# An antibody Fv against LsrG

The starting design is an antibody Fv set against a helix and neighbouring loop of LsrG, a bacterial protein that modifies autoinducer-2.

Target sequence: MFVVTVYLSIDPQQVASFRKTVLKHANNSLTKEEGCRRFDVSFDPDNDTRVLIYEQYDDRAAFDVHTASDHFKWFGDTAGPWIADKQLDTWELADGSLTQ

Starting design: VH: QVQLQQSGGGLVQPGGSMKIFCAASGFTFKDYWMDWVRQSPEKGLEWVAEIEPYVLGYETYYAESVKGRFTITRDDSKSRMSLQMNSLRAEDTGIYYCSGANYEEIYWGQGTTVTVSS VL: DIQLTQTPLSLPVSLGDQASISCRSSQSLPKRHIRGSLHWYLQKPGQSPKLLIYKISNRESGVPDRFSGSGSGTDFTLKISSVEAEDLGVYFCSQARDRLTFGGGTKLEIK

Backbone model:
């Protein structure tokens, strides 16, 4: 399994709009992509401008489908201006038996 | 026990108005997409309107055939969805179902009949 | 909007026959989550649609083993291994990847 983590810092004036927009993006990813297994959005309880996104895909090819999607472009166009800082890292999930 | 209990409906003249309701129990209503679907002999099952769950901001969507005439609303504190139908036409006649879904569950109401006739 | 095309529109059978119903979508439908996937309903006369198969191949609680769903991408099939009288009615496929849409229905009826 292919894992993506995204740490975001959001313009303080746009946090409410970002919350709505990123959750629509999570929904689009989960409902429109066969290979998107998980798309978890977490907000820092002590600083609402800090966001963690934890994403899980079948493989790198499934992540490439995600980044080529219309909803990915829509998210980038809509929320991109509100993002002050972004750190994206990719990981391979360690071997193990996952029953889901 | 999960239920979607529908109420309202009946006979109305063309150009008239009517409001139909869907009351939910047994699940966390605010977390569900809620839809109206109607059924007629001519068109079968036809999607009418949708309202998003709380977390997505309650955005509403309508079939072109009803846009501007119908209004979907929800009251999460009462676990209830409504469809206000204005400027009714003969082609709006049918059985109206409410439906609720999230990522894991789908539920349907029992249906209510709306008849638009002189 | 995603179009669903069901075939056949009418399927006459004898009790005990195997039945097969096809649903084709205009776009690929994933399997993982309810909102994006394909589902099958049975509507008996005078009743609302009842969920039969969800996420392509999962039988709803109380649905007999003679019902099975299969498929991927844009092509999906509902099979009934041995038709019984209570299986008669109209079968619909549905999806909500975008807007909620339905197939035109397949009426399963006695020859």
């Amino acid at each position: 399994m292919f894992v993506v983590t995204v740490y975001l810092s959001i313009d303080p004036q746009q946090v409410a709009s970002f919350r709505k927009t990123v959750l629509k993006h999570a929904n689009n990813s989960l409902t429109k992509e066969e290979g998107c297994r998980r798309f978890d959005v977490s907000f820092d309880p002590d600083n609402d401008t800090r966001v963690l996104i934890y994403e899980q895909y079948d493989d790198r090819a499934a992540f490439d489908v995600h980044t080529a999607s219309d909803h990915f472009k829509w998210f980038g166009d809509t929320a991109g201006p509100w993002i002050a800082d972004k750190q994206l890292d990719t990981w391979e999930l360690a071997d193990g038996s996952l029953t889901q | 026990q999960v239920q979607l209990q529908q109420s309202g409906g009946g006979l109305v003249q063309p150009g008239g108005s009517m409001k139909i309701f869907c009351a939910a129990s047994g699940f966390t209503f605010k977390d569900y997409w809620m839809d109206w679907v109607r059924q007629s002999p001519e068109k079968g099952l036809e999607w009418v309107a949708e309202i998003e769950p709380y977390v997505l901001g309650y955005e509403t969507y309508y079939a072109e055939s009803v846009k501007g005439r119908f209004t979907i609303t929800r009251d999460d504190s009462k676990s209830r969805m409504s469809l206000q139908m204005n400027s009714l036409r003969a082609e709006d006649t049918g059985i109206y179902y409410c439906s609720g879904a999230n990522y894991e569950e789908i539920y349907w109401g029992q249906g209510t009949t709306v008849t638009v006739s002189s | 909007d995603i179009q669903l095309t069901q075939t056949p529109l009418s399927l006459p059978v004898s009790l005990g026959d195997q039945a097969s119903i096809s649903c084709r979508s205009s776009q690929s439908l994933p399997k993982r989550h309810i909102r994006g996937s394909l589902h099958w309903y049975l509507q008996k006369p005078g009743q609302s649609p009842k969920l039969l198969i969800y996420k392509i191949s999962n039988r709803e609680s109380g649905v007999p083993d003679r019902f099975s769903g299969s498929g991927s991408g844009t092509d999906f099939t509902l099979k009934i291994s041995s038709v019984e009288a209570e299986d008669l009615g109209v079968y619909f496929c549905s999806q909500a990847r975008d807007r909620l849409t339905f197939g035109g229905g397949t009426k399963l009826e006695i020859k």

Binder residues carry HC (heavy chain) or LC (light chain) and are numbered sequentially along each chain. Residues without a chain label belong to the target.

The heavy chain covers the helix. HC L56 lies against L23, K24 and N27, HC E52 and HC E59 form salt bridges with K24, and HC W33 and HC Y103 meet N27. CDR-L1 reaches along the loop around E34 to R37 and D58, while LC D98 pairs with K32.

All structures here are computed, and each mutation's effect is inferred from a model's assessment of the interface, not measured.

## Trial 1: CDR-H2

If HC V55→Y is introduced, the predicted verdict for binding is no change. Valine only grazes target L23, whereas tyrosine rests against it. The added hydrophobic contact brings no evident benefit, and the starting design remains the current lead.

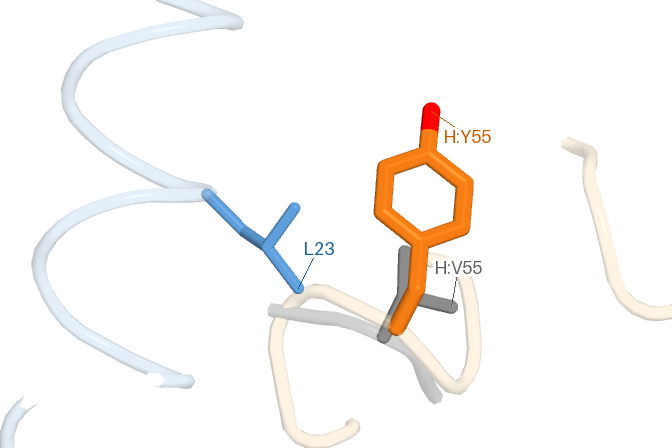
HC V55→Y beside target L23, with the old side chain gray, the new one orange and target residues blue. The close-ups each come from a single predicted structure, whose polar contacts are dashed; a bond that most other predictions lack is treated as absent in the text.

## Trial 2: CDR-H2 and CDR-L1

Per the model, binding after HC L56→D + LC R35→M moves sharply downward. The leucine packs against L23, K24 and N27 and the arginine against T31, but the variant has no reliable pose. Burying a carboxylate in the leucine's place may be costly, although the two mutations cannot be separated.

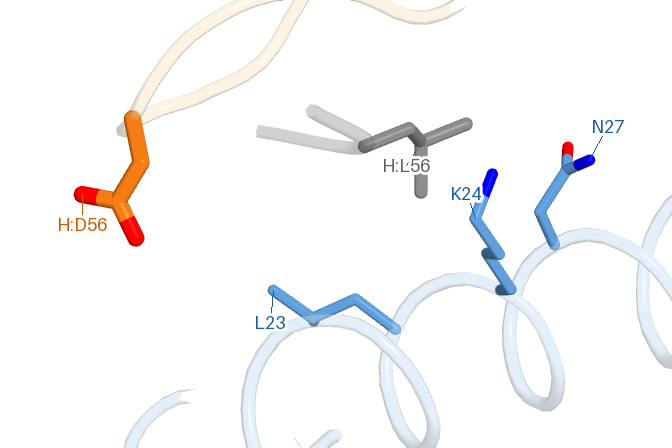
HC L56→D with target L23, K24 and N27, the variant laid onto the earlier design's pose.

## Trial 3: CDR-H2

In the computational screen, HC L56→I is predicted to weaken binding. Isoleucine still touches L23 and K24, but the contact with N27 and the backbone hydrogen bond to K24 disappear, as does the HC E59 salt bridge. Shape seems to matter as well as hydrophobicity, since isoleucine branches closer to the backbone.

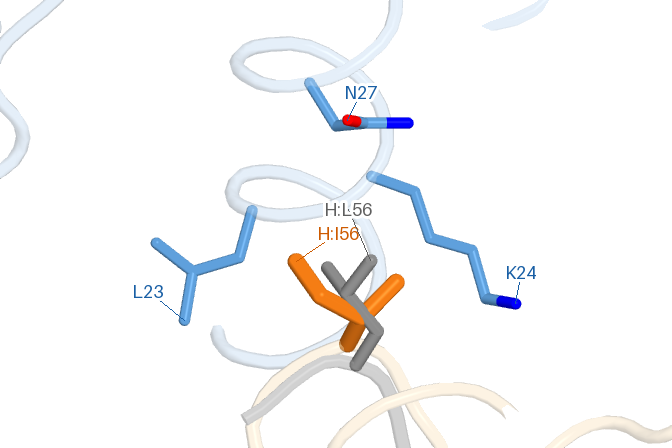
HC L56→I with target L23, K24 and N27.

## Trial 4: CDR-H2 and CDR-L3

What HC V55→Y + LC D98→V does, in the model, is leave binding about as it was. Tyrosine again lies against L23, while valine gives up the salt bridge to K32. Because the tyrosine alone is neutral, that ion pair appears dispensable. The current lead is unchanged.

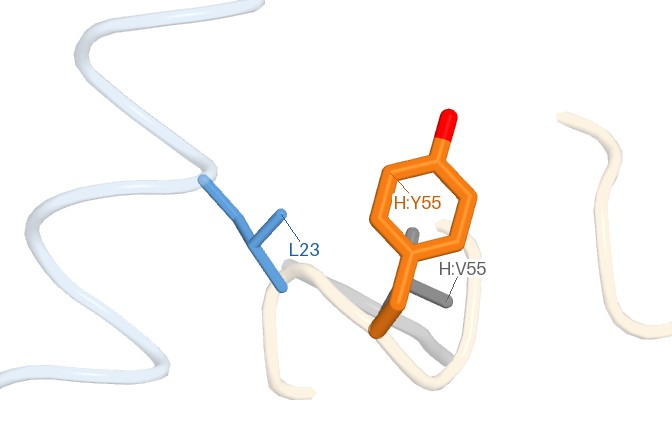
HC V55→Y beside target L23.

## Trial 5: CDR-L1

With LC G36→W, the predicted verdict is severe impairment. Glycine just brushes target T31, and with tryptophan the model finds no dependable pose. There may be no room for the indole, or the loop may need a backbone conformation that glycine adopts most easily.

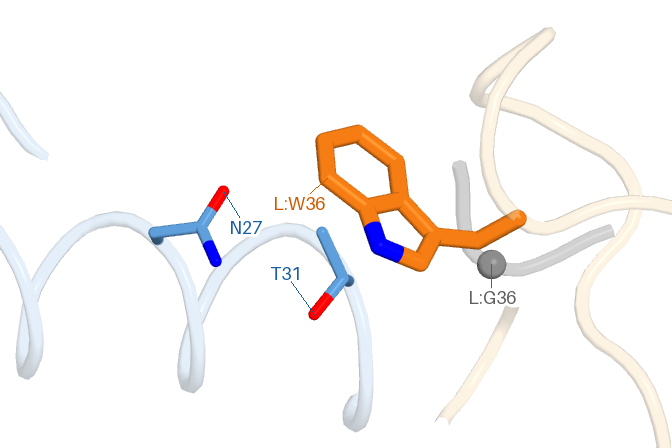
LC G36→W near target N27 and T31.

## Trial 6: CDR-L1

Modelled binding after LC R32→F + LC G36→K falls steeply, and no convincing pose emerges. Phenylalanine cannot reproduce the arginine's salt bridge to D58 or its hydrogen bond to the E34 backbone, and lysine puts a long side chain close to T31. Either could be responsible, though both replacements of LC G36 now coincide with a lost pose.

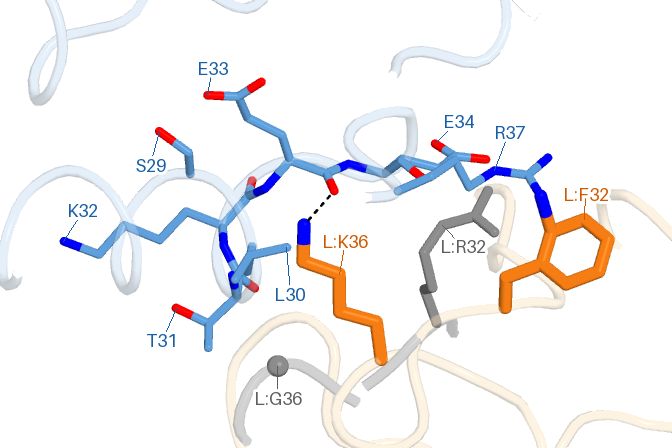
LC R32→F + LC G36→K with target residues S29 to E34 and R37.

## Trial 7: CDR-L1

LC K31→N + LC H33→Q is predicted to leave binding essentially unchanged. The backbone hydrogen bond from LC K31 to E34 fades to a glancing contact, while glutamine takes over the histidine's packing against L30. These polar exchanges are tolerated together but are not carried forward.

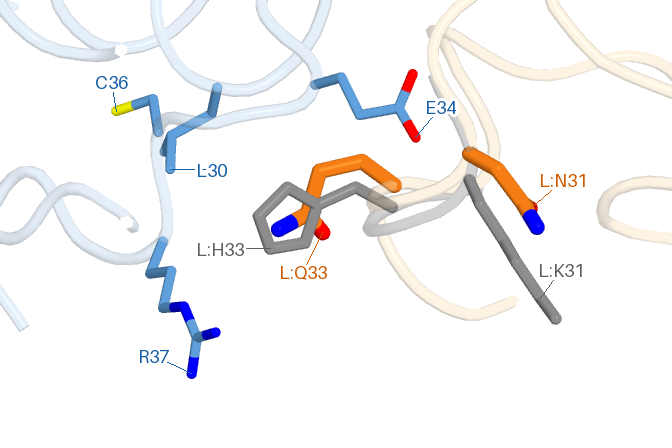
LC K31→N + LC H33→Q with target L30, E34, C36 and R37.

## Trial 8: CDR-L1

What LC R35→Y does is reduce predicted binding. Tyrosine packs against T31 as arginine does, yet HC L56 loses its backbone hydrogen bond to K24 and its contact with N27, and LC P30 leaves E33. The rigid ring may shift how the whole Fv sits.

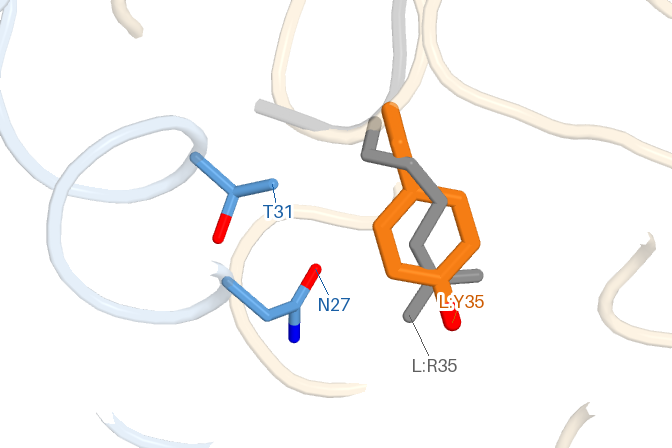
LC R35→Y near target N27 and T31.

## Trial 9: CDR-L1

If LC R32→Y is introduced, the predicted verdict is improvement. Arginine pairs with target D58 but also lies close to the like charge of R37. Tyrosine packs against G35, R37 and D58 and hydrogen-bonds to the latter two, plausibly satisfying both charged residues without the repulsion.

Nearby, LC S28 gains a hydrogen bond to E34 and LC H33 gains one to the R37 backbone. LC P30 trades E33 for T31, while HC L56 slips off N27 and HC Y103 off T31. This variant becomes the current lead.

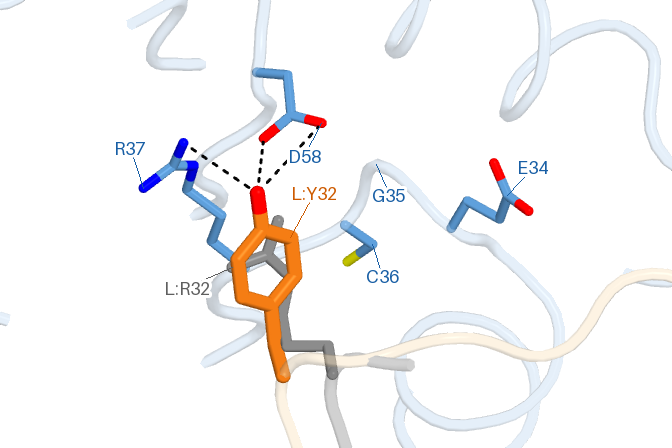
LC R32→Y with target E34, G35, C36, R37 and D58.

## Trial 10: CDR-L1 and CDR-L3

Per the model, binding after LC Y32→Q + LC D98→N moves far downward. Glutamine hydrogen-bonds to R37 and the E34 backbone but no longer engages D58, and the LC S28 bond to E34 is lost. Asparagine forfeits the K32 salt bridge. Since that bridge seems expendable in trial 4, losing the tyrosine is the likelier cause.

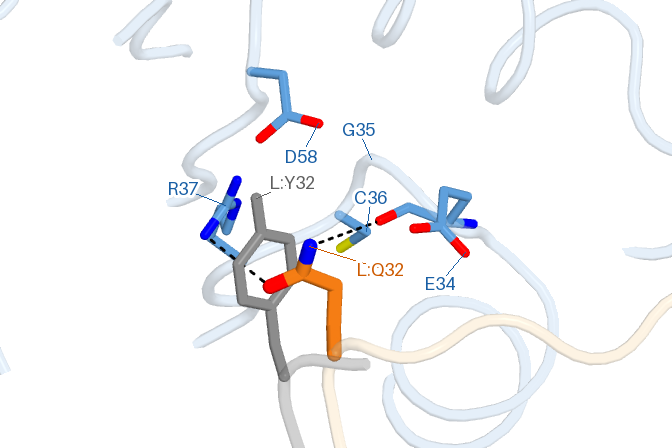
LC Y32→Q with target E34, G35, C36, R37 and D58.

## Trial 11: CDR-H2 and CDR-L1

The screen predicts that HC V55→K + LC P30→G strengthens binding. Both positions lose direct contact: lysine only skims L23, and glycine gives up the proline's packing on T31, barely reaching E34. However, HC L56 regains N27 and LC H33 adds a hydrogen bond to the C36 backbone. A more flexible CDR-L1 may settle better, though neither mutation is tested alone. Both enter the current lead.

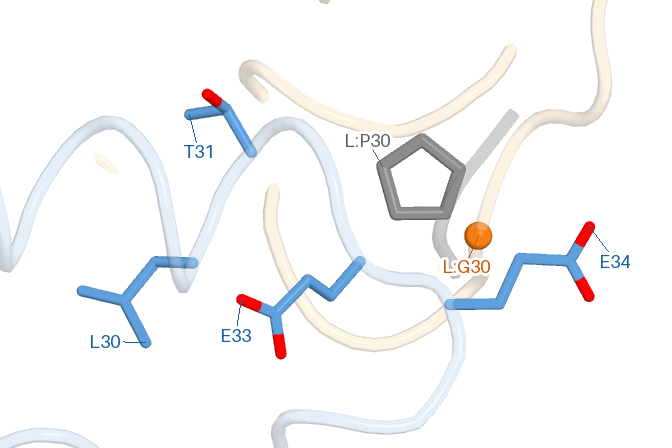
LC P30→G with target L30, T31, E33 and E34.

## Trial 12: CDR-L1 and CDR-L3

What LC Y32→F + LC R97→A does is greatly reduce predicted binding. Phenylalanine keeps the ring against R37 and D58 but has no hydroxyl to hydrogen-bond with them. Alanine largely removes the arginine's packing against K32. Either loss, or both, could account for the drop.

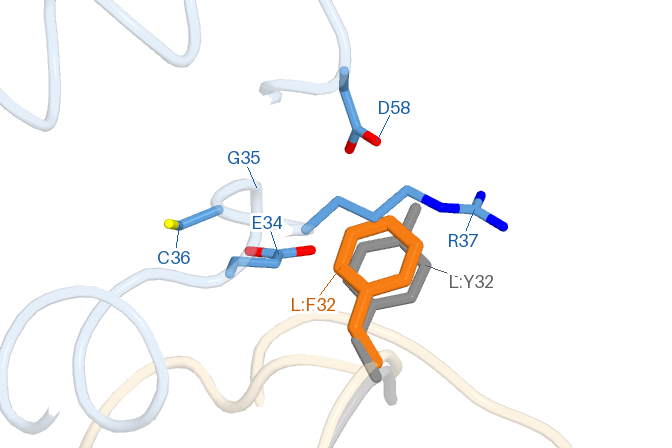
LC Y32→F with target E34, G35, C36, R37 and D58.

## Trial 13: CDR-L1

With LC Y32→G, the modelled verdict is heavy impairment. Only a faint contact with R37 survives from the tyrosine's packing and hydrogen bonds. LC H33 also loses its bond to C36, and HC Y103 its packing on N27. This single mutation suggests that the tyrosine supports the interface beyond its own contacts.

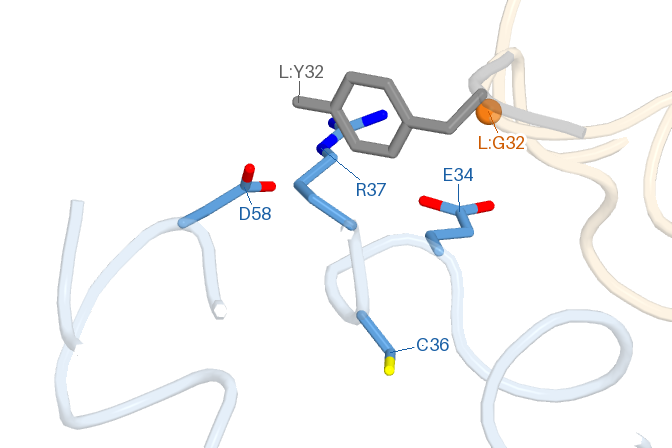
LC Y32→G with target E34, C36, R37 and D58.

## Trial 14: CDR-H2

Predicted binding after HC G57→D moves neither up nor down appreciably. Where glycine hardly reaches K20, aspartate packs against it and forms a salt bridge, while HC Y103 loses its packing on N27. The changes may cancel, or an ion pair at the edge of the site may be worth little. The current lead stands.

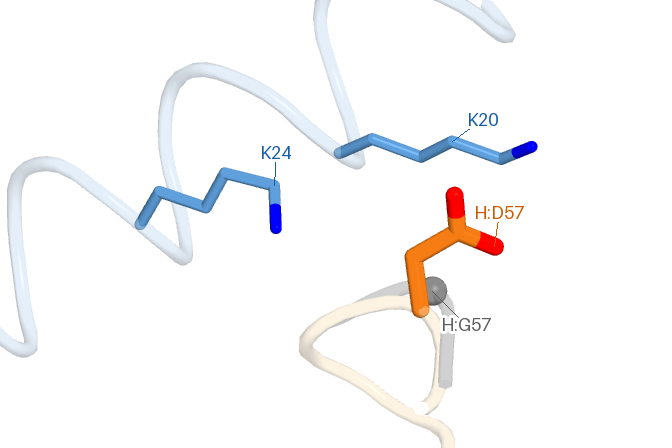
HC G57→D near target K20 and K24.

## Trial 15: CDR-L1

LC Y32→N is predicted to weaken binding substantially. Asparagine hydrogen-bonds to the E34 backbone but abandons R37 and D58, and new packing of LC H33 against R37 does not compensate. Polarity alone seems insufficient without the tyrosine's reach and broad surface.

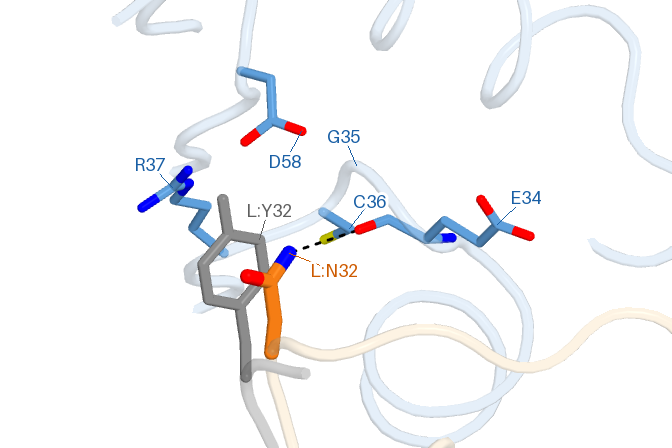
LC Y32→N with target E34, G35, C36, R37 and D58.

## Trial 16: CDR-H1

What HC T28→D does, by the model's account, is leave binding much as it was. Neither threonine nor aspartate makes lasting contact with the target, so the new charge has no apparent partner. The mutation is not kept.

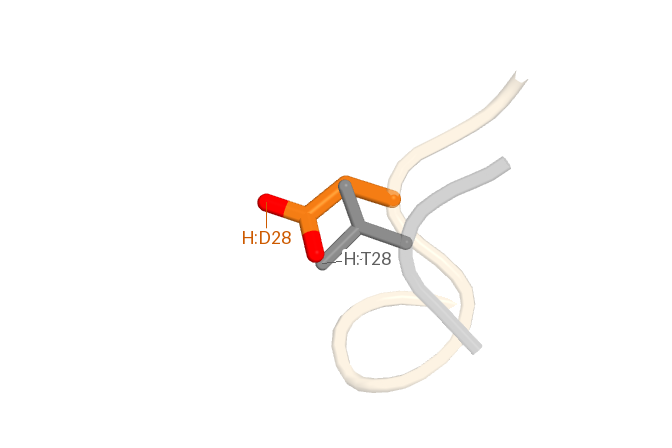
HC T28→D, with no target residue close enough to be drawn.

## Trial 17: CDR-H2 and CDR-L2

If HC K55→Y + LC N58→E is introduced, the predicted verdict is improvement. Tyrosine restores packing against L23, while LC position 58 has no stable target contact before or after. The packing may help, but tyrosine is no better than valine in trial 1, and an indirect effect of the glutamate cannot be excluded. The pair joins the current lead.

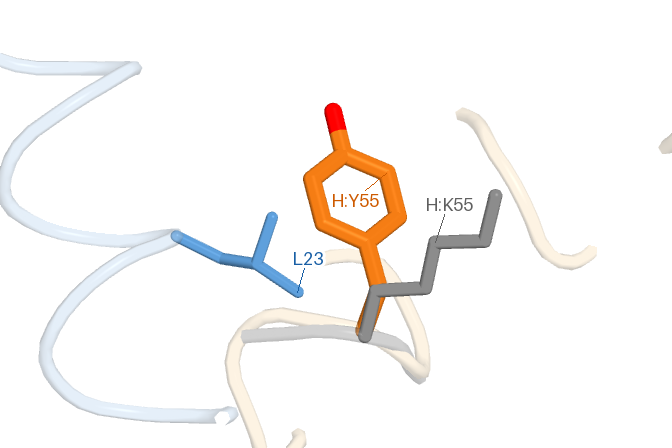
HC K55→Y beside target L23.

## Trial 18: CDR-H2 and CDR-H3

Per the model, binding after HC G57→D + HC Y103→L moves downward. Aspartate again pairs with K20. Leucine keeps the tyrosine's contact with L30 but loses T31 and both the packing and hydrogen bond at N27, and HC L56 loses its backbone bond to K24. The aspartate alone is neutral in trial 14, so the leucine is the more probable cause.

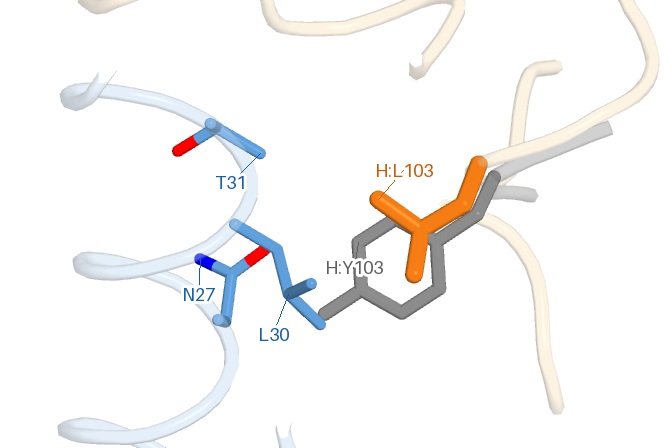
HC Y103→L with target N27, L30 and T31.

## The final design and what LsrG favors

The best design comes from trial 17 and differs from the start by HC V55→Y + LC P30→G + LC R32→Y + LC N58→E. Its modelled interface is confident, and its predicted binding is far better than the start's.

Final design: VH: QVQLQQSGGGLVQPGGSMKIFCAASGFTFKDYWMDWVRQSPEKGLEWVAEIEPYYLGYETYYAESVKGRFTITRDDSKSRMSLQMNSLRAEDTGIYYCSGANYEEIYWGQGTTVTVSS VL: DIQLTQTPLSLPVSLGDQASISCRSSQSLGKYHIRGSLHWYLQKPGQSPKLLIYKISERESGVPDRFSGSGSGTDFTLKISSVEAEDLGVYFCSQARDRLTFGGGTKLEIK

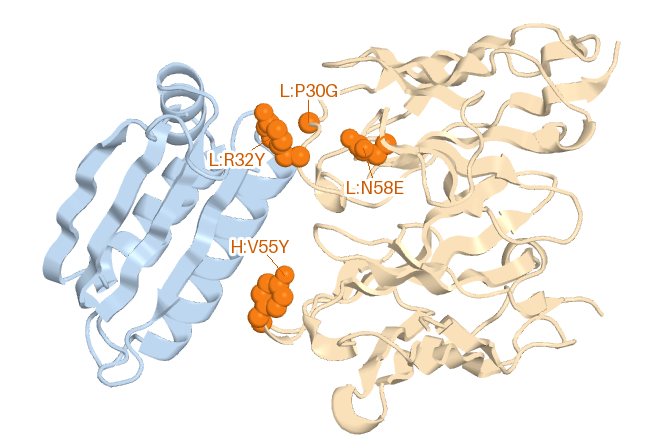
The final complex, with the target pale blue, the binder pale orange and side chains that differ from the start as orange spheres.

The predictions favor a binder that holds both the helix and the charged patch beyond it. At target R37 and D58, the best side chain tried is LC Y32, which combines a broad ring with a hydrogen-bonding hydroxyl. LC S28 and LC H33 accompany it, bonding to E34 and to the backbone of C36 and R37.

Along the helix, the predictions favor leucine at HC 56 against L23, K24 and N27, tyrosine at HC 103 across N27, L30 and T31, and arginine at LC 35 against T31. HC W33 on N27, HC E52 paired with K24, HC Y55 on L23 and LC R97 on K32 complete the surface, though their individual worth is less certain.

The changes to avoid, by these predictions, are small replacements for LC Y32, bulk at LC G36, an aromatic ring at LC 35 and isoleucine at HC 56. Salt bridges to target K20 and K32 appear to add little, and a close fit with well-placed hydrogen bonds seems to count for more.